The binder, an antibody Fv, covers a patch of strands on a regulatory protein from Eubacteriales, along with neighbouring loops and the edge of a helix. The strands present mostly nonpolar side chains, with acidic and basic residues around them.

Target sequence: MSNDRKNKFVSIGYGNVVNSDRVLAVLSVSGHAAQRRLKIAEEQGKLIDGTCGRKTRAIIVLDQDGCVLTTGLNAQTLTDRLNGENTDDE

Starting design: VH: EVQLQQSGGELAKPGASVKMSCKSSGYIYDFAVVHWAKQAAGAGLEWIGYITTNGVIMAYNAAFKGKATLAADKSSSTAYMAAAALTSEDSAVYYCARIDHGYSTYWGQGTTLTVSS VL: DVLMTQAPLTLPVSLGDQASISCRSSQALLHEIFGNLLEWYLQKPGQSPALLIYKASNRASGVPDRFSGSGSGTDFTLKISRVEAEDLGVYYCFQSLYNPRTFGGGTKLEIK

Co-folded model of the target and the binder:
Amino acid sequence: MSNDRKNKFVSIGYGNVVNSDRVLAVLSVSGHAAQRRLKIAEEQGKLIDGTCGRKTRAIIVLDQDGCVLTTGLNAQTLTDRLNGENTDDE
Amino acid sequence: EVQLQQSGGELAKPGASVKMSCKSSGYIYDFAVVHWAKQAAGAGLEWIGYITTNGVIMAYNAAFKGKATLAADKSSSTAYMAAAALTSEDSAVYYCARIDHGYSTYWGQGTTLTVSS
Amino acid sequence: DVLMTQAPLTLPVSLGDQASISCRSSQALLHEIFGNLLEWYLQKPGQSPALLIYKASNRASGVPDRFSGSGSGTDFTLKISRVEAEDLGVYYCFQSLYNPRTFGGGTKLEIK
């Protein structure tokens, strides 16, 4: 019986959760690729804030419509959560 | 012009569950952020949570975790809120509000929930 | 939770007066990308809330120019330059930066 199940909704901090099945990539905010994607997503109205006003450390590229989600988690922490590290957040 | 139509009022017994809907029209972009709020009689507004209509992100007010459940169906442009284990303290008008990618916020007309003994 | 404190709780006016409503947040509401995430709503008797001001100072579509919002950080103000009868109701400020999102307690605008 396999129980390394990926949670459908994964915490990205501050009470926000993301559907892990919809994540294409996680990018560190400091990279050129992340900055360009943020700018384009904001201009197109496809930027979703997951930081609640805290420093953005990573962006989440979603599989639908060029949507980008910001997070205060660093890219490695979020990648670990998406790869099946289950936190029992209440 | 009005783009949010909420489901009709509900009368429920203590311990029951209800499910409300919030259907929108006049869609500009691929998705919207739908917020839910509670207003008990004679009281102010209390935020319950939000869900995006594309099913990607949601959040709850901790006061409503376990009480409220949010869902969305992008194909029908409908958001849902279910409330479980009802008590008289859940009697209120429940509103949905939609944000279209930072342009405006629109409110539904409200759904009145009355929980009686 | 971010506390949103409105003043006054009740604001009696004569028609044609200027009205001023304050909202103070317990934390700054400035987002590095989206600006000040502070909104003002009017709830007229028997109606759902309607948006007046978003991002602290932007009038929503269809809102008369007698309404203006100002402020930043933790201190915000809604002004009505010439109160009309249709302006009566309860005004709420709302912050959309922090979860849980929170409303102010409301300010009832009423005729003297």

Binder residues carry H: for the heavy chain or L: for the light chain, and target residues have no prefix. Numbering runs sequentially along each chain. All structures and binding effects here are computed predictions, not measurements. Each mutant is made from, and compared with, the template, meaning the best design so far.

Q: Suppose H:F31G, H:Y50F and L:I33V are introduced. What happens to binding?

A: Predicted binding decreases sharply, so the template stays. In the template, H:Phe31 rests against Lys46, Ile48 and Cys67, H:Tyr50 hydrogen-bonds to Asn16, and L:Ile33 touches Glu42 and Leu47. The mutant cannot be placed reliably on the target. Losing a ring, a hydroxyl or a methyl group could each contribute.

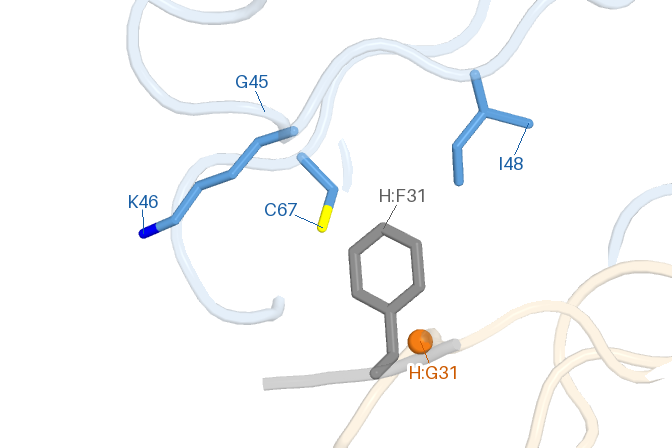
H:F31G overlaid on the template's pose, with the old side chain gray, the new residue orange, and target residues Gly45, Lys46, Ile48 and Cys67 blue. The close-ups each come from a single predicted structure, whose polar contacts are dashed; the discussion ignores those that don't recur across predictions.

Q: Does L:F34W leave the target bound more firmly than the template does?

A: No, about as firmly in the prediction, and the template is unchanged. Tryptophan keeps phenylalanine's contacts with Leu47 and Asp49 and also reaches Glu42, while H:His101 loses Gly45. Either ring seems to fit.

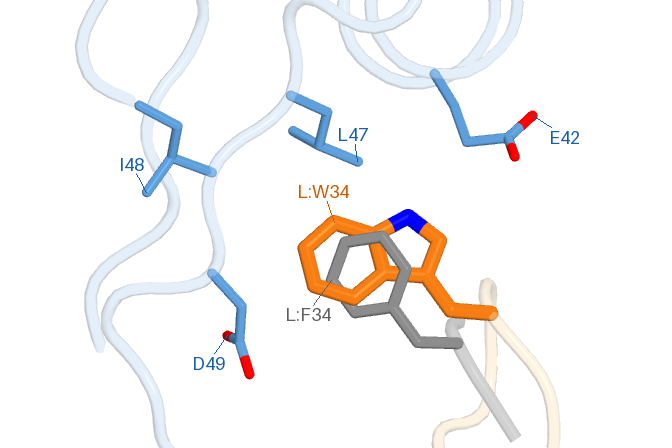
L:F34W beside Glu42, Leu47, Ile48 and Asp49.

Q: Does the mutant with H:D30R, H:A59G and L:N99Y bind more tightly than the template?

A: No, it is predicted to bind less tightly and is dropped. The template has a salt bridge from H:Asp30 to Lys46, H:Ala59 against Asn16, and hydrogen bonds from L:Asn99 to Asn16 and the Tyr14 backbone. Reversing the charge and replacing the small amide may disrupt these, but the mutant's pose is too uncertain to tell.

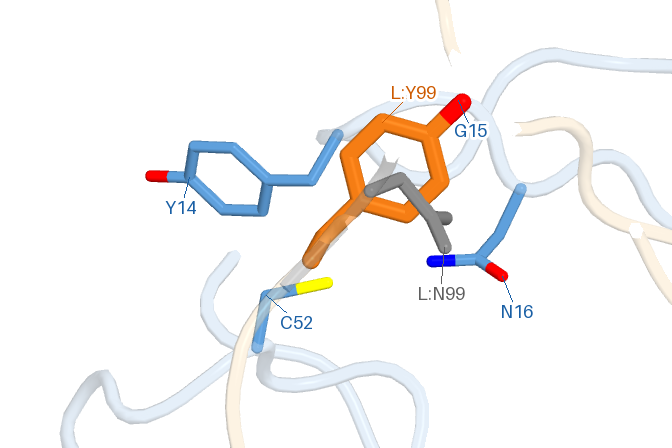
L:N99Y beside Tyr14, Gly15, Asn16 and Cys52.

Q: Is combining H:D30H, H:F31T and H:V56L harmful or helpful?

A: Harmful, according to the model, so none is kept. H:His30 gives up the Lys46 salt bridge, and H:Thr31 trades aromatic packing for a hydrogen bond to Asp65. H:Leu56 keeps valine's backbone bond with Asn19 and its contacts with Arg22 and Leu62. The losses probably outweigh new hydrogen bonds from H:His101 to the backbone of Glu43 and Gln44.

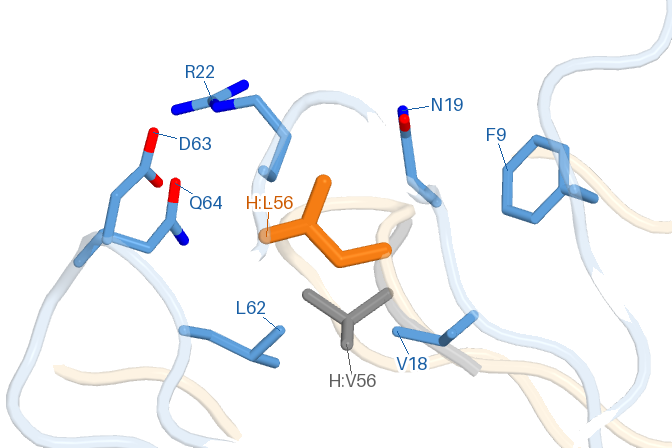
H:V56L among Asn19, Arg22, Leu62 and their neighbours.

Q: How does the mutant with L:F34N and L:L97I fare against the template?

A: It is predicted to fare worse and is set aside. L:Asn34 only grazes Glu42 and Asp49, and both it and L:Ile33 are now out of contact with Leu47. L:Ile97 keeps Cys52 but loses Gly53. Thinner packing is a plausible cause, though neither mutation is isolated.

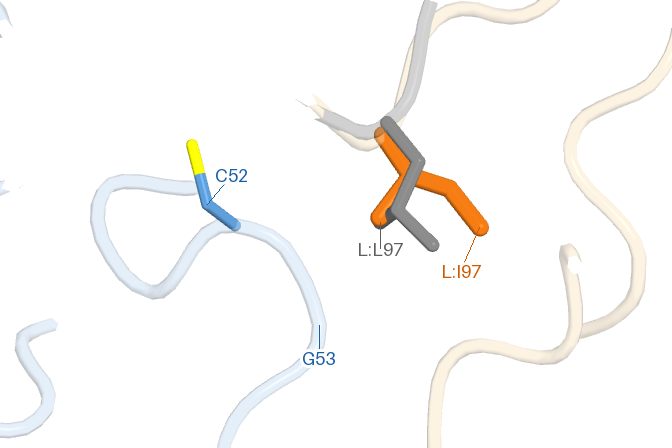
L:L97I beside Cys52 and Gly53.

Q: What happens to binding if H:A59L, H:H101Y and L:H31R go in together?

A: Computed binding decreases, and the template stands. Yet each new side chain gains partners: H:Leu59 adds Gly15 and Cys52, H:Tyr101 adds Gln44, and L:Arg31 replaces a hydrogen bond to Asp49 with a salt bridge while bonding to Thr51, Thr56 and the Arg54 backbone. Meanwhile L:Glu32 loses Thr56, L:Ile33 loses Leu47 and L:Leu97 loses Cys52. The larger residues may displace their neighbours.

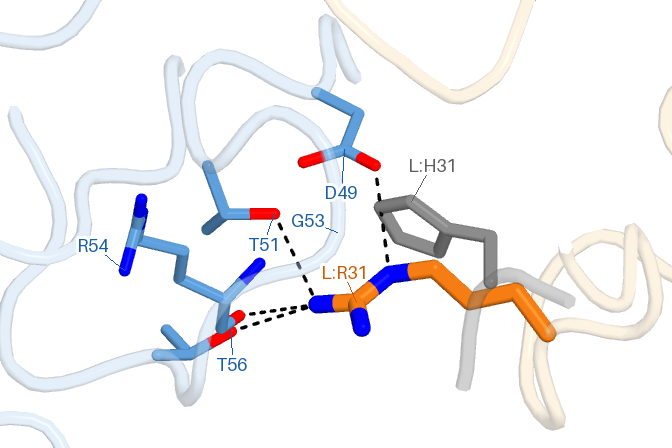
L:H31R beside Asp49, Thr51, Arg54 and Thr56.

Q: Would H:D30F, H:F31G and L:F34Y leave the target held more firmly?

A: No, less firmly as modelled, so they are discarded. H:Phe30 lies against Lys46, Asp65 and Cys67 but cannot form the old salt bridge, and H:Gly31 scarcely reaches Ile48. L:Tyr34 loses Leu47 and only brushes Asp49. A ring at heavy position 30 apparently cannot make up for these combined losses.

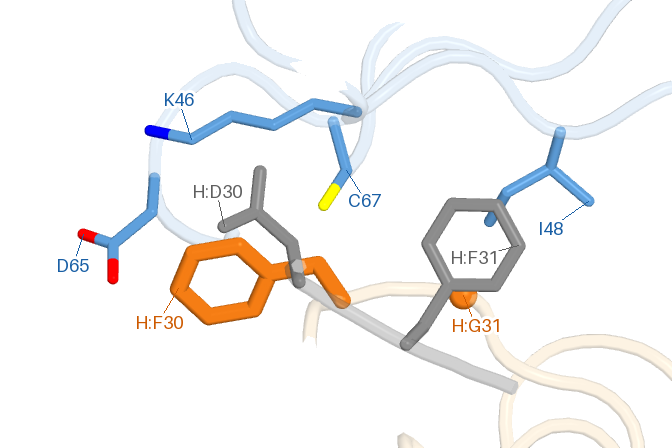
H:D30F and H:F31G near Lys46, Ile48, Asp65 and Cys67, with the old binder overlaid on the new pose.

Q: Does the H:G102L mutant bind the target more tightly than the template?

A: Yes, far more tightly by prediction, and it becomes the template. Neither glycine nor leucine at this CDR-H3 position makes a lasting target contact. Elsewhere, H:Thr52 gains packing against Ile48, and H:Asn54 swaps a backbone hydrogen bond to Arg22 for a bond to Asp65. Direct contacts do not explain the gain. Leucine allows fewer backbone shapes than glycine and may steady the loop.

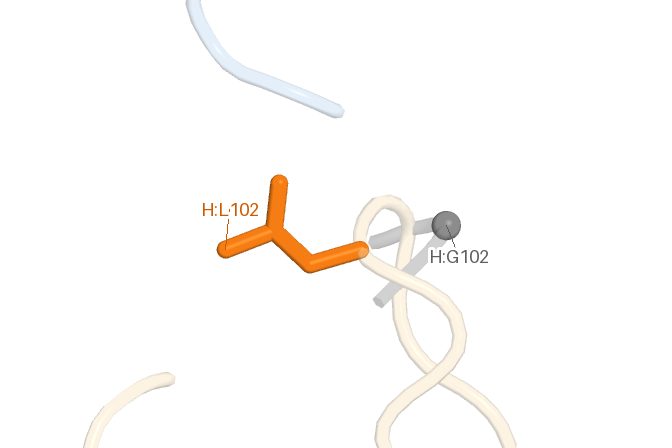
H:G102L with the old binder overlaid on the new pose and no target residue near enough to draw.

Q: Is L:F34D helpful or harmful?

A: Very harmful to predicted binding, so phenylalanine stays. A ring covering Leu47 gives way to a carboxylate near the negatively charged Glu42. Lost nonpolar contact and charge repulsion probably act together.

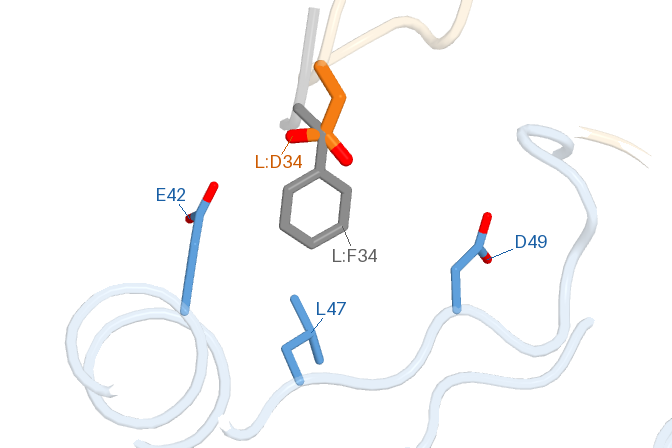
L:F34D beside Glu42, Leu47 and Asp49.

Q: How does the mutant with H:A59Y and L:Y98K compare with the template?

A: It fares far worse in the model and is not kept. H:Tyr59 presses against Tyr14, Gly15 and Asn16, a stretch that alanine hardly reaches, and L:Lys98 keeps Cys52 while adding a bond to its backbone. However, L:Asn99 loses its hydrogen bonds to Tyr14 and Asn16, and H:Ile57 loses Leu69. The new tyrosine may crowd out those polar bonds.

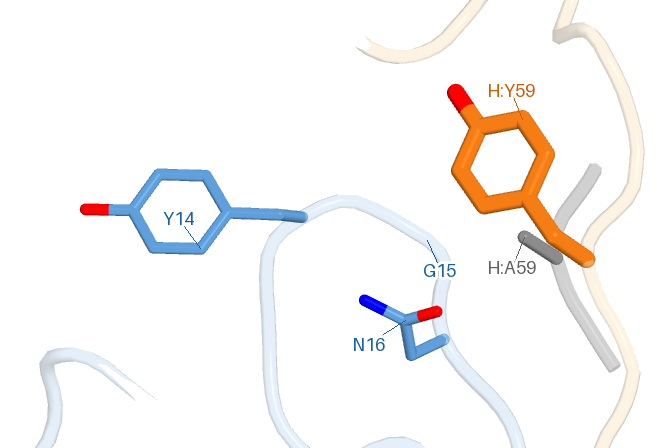
H:A59Y beside Tyr14, Gly15 and Asn16.

Q: Suppose the mutations are H:N54D and L:H31G. How does binding respond?

A: It is expected to decrease, and the template remains. H:Asn54 loses its hydrogen bond to Asp65 on becoming aspartate, and the salt bridge from H:Lys74 to Asp65 goes too. L:Gly31 has no side chain to replace histidine's bond and packing with Asp49. Both target acids lose partners, and either loss could matter.

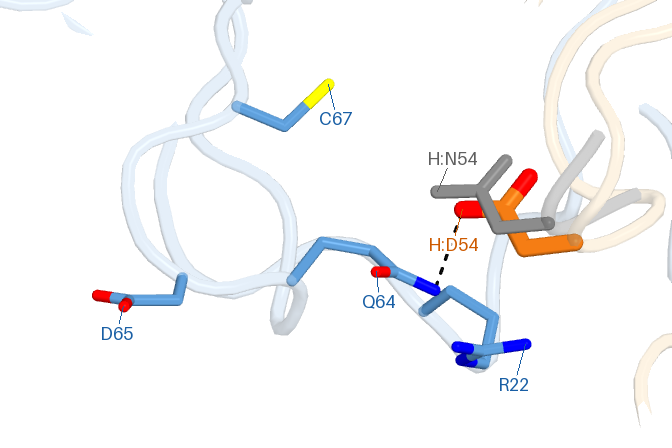
H:N54D beside Arg22, Gln64, Asp65 and Cys67.

Q: Do H:I57V, L:E32M and L:F34W leave the target bound more firmly?

A: Yes, more firmly as computed, and this mutant is the new template. H:Val57 keeps Ile48 and Leu69 but releases Leu62, and L:Met32 gives up glutamate's hydrogen bond to Thr56. L:Trp34 still covers Leu47, adds Asp49 and hydrogen-bonds to Glu42, which phenylalanine's ring cannot do. That bond may help, but L:F34W alone is neutral on the starting design, so the credit belongs to the combination.

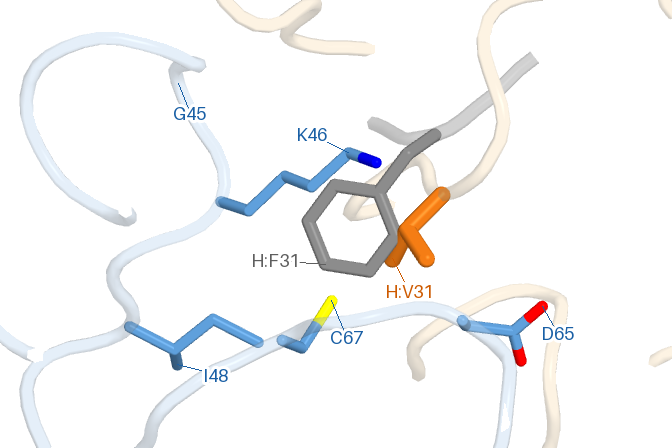
H:I57V among Ile48, Leu62, Leu69 and their neighbours.

Q: Does the mutant with H:V56I and H:I99V bind more tightly than the template?

A: Yes, it is predicted to bind more tightly, and both mutations carry forward. H:Ile56 preserves the backbone bond with Asn19 and the packing against Arg22 and Leu62, while heavy position 99 has no persistent target contact either way. H:Phe31 and H:Lys74 now pack against Asp65, and H:Asn54, which bonds to Arg22 in the preceding template, returns to Asp65. A closer fit around that acid may explain the gain.

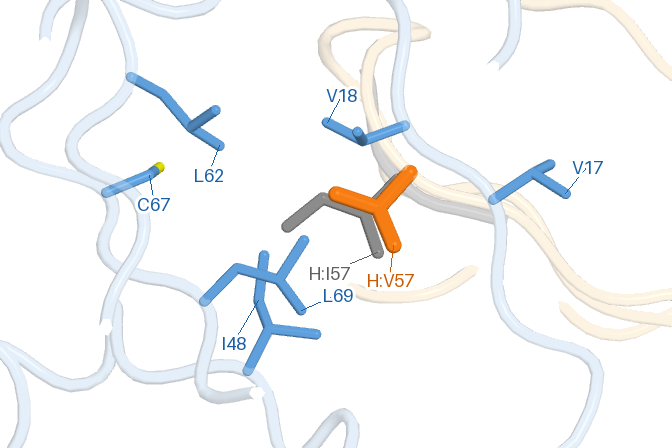

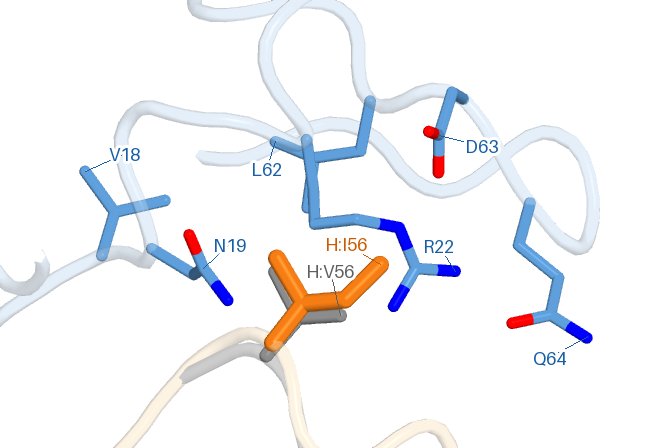

H:V56I among Asn19, Arg22, Leu62 and their neighbours.

Q: Is pairing H:M58H with L:W34Y harmful or helpful?

A: Strongly harmful, the prediction suggests, and the template is retained. H:Met58 lies against Phe9 and Val17 and pairs backbone to backbone with Val17, while L:Trp34 engages Glu42, Leu47 and Asp49. No dependable pose emerges for the mutant. The more polar histidine may suit the nonpolar patch poorly, and tyrosine may not reproduce tryptophan's fit.

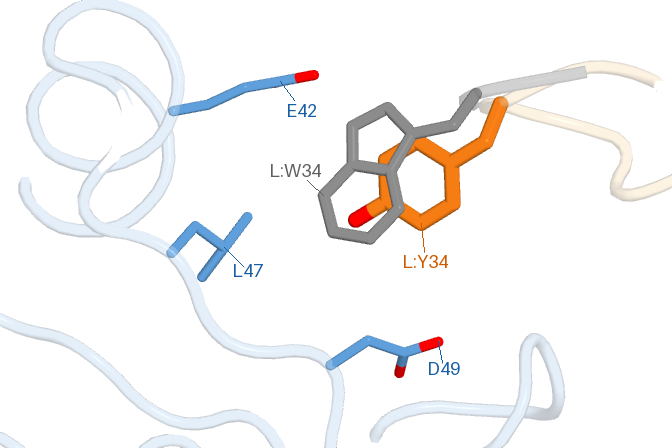
L:W34Y overlaid on the template's pose, beside Glu42, Leu47 and Asp49.

The best design overall carries H:V56I, H:I57V, H:I99V, H:G102L, L:E32M and L:F34W. It is predicted to bind far better than the starting design, with a confidently modelled interface.

Final design: VH: EVQLQQSGGELAKPGASVKMSCKSSGYIYDFAVVHWAKQAAGAGLEWIGYITTNGIVMAYNAAFKGKATLAADKSSSTAYMAAAALTSEDSAVYYCARVDHLYSTYWGQGTTLTVSS VL: DVLMTQAPLTLPVSLGDQASISCRSSQALLHMIWGNLLEWYLQKPGQSPALLIYKASNRASGVPDRFSGSGSGTDFTLKISRVEAEDLGVYYCFQSLYNPRTFGGGTKLEIK

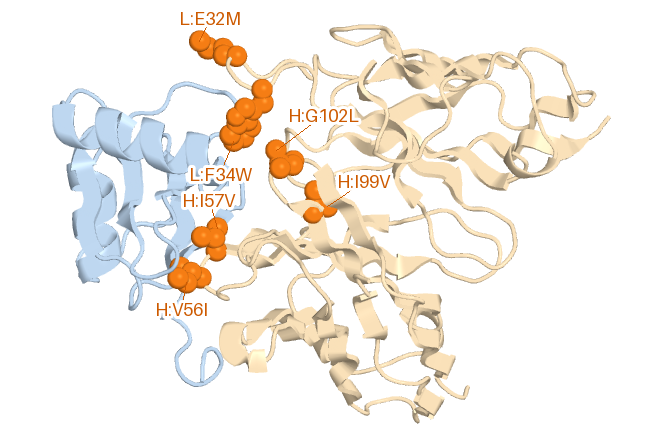
The whole final complex, with the target pale blue, the binder pale orange and side chains that differ from the start as orange spheres.

The predictions favor a binder that covers the target's strands with nonpolar side chains: H:Phe31 over Ile48 and Cys67, branched residues at heavy positions 56 and 57 against Leu62 and Leu69, and H:Met58 against Phe9 and Val17. Backbone hydrogen bonds to Val17 and Asn19 accompany this packing. Light position 34 does best with tryptophan or phenylalanine over Leu47. Around these, the favored designs supply polar partners: H:Asn54 and H:Lys74 for Asp65, L:His31 for Asp49, and H:Tyr50 and L:Asn99 for Asn16. Leucine is strongly preferred to glycine at heavy position 102, despite having no steady contact with the target.

The clearest thing to avoid is an acid at light position 34, next to Glu42. Less certainly, because the mutations come in groups, the predictions also disfavor shrinking H:Phe31, enlarging H:Ala59, and adding contacts at the expense of neighbouring ones.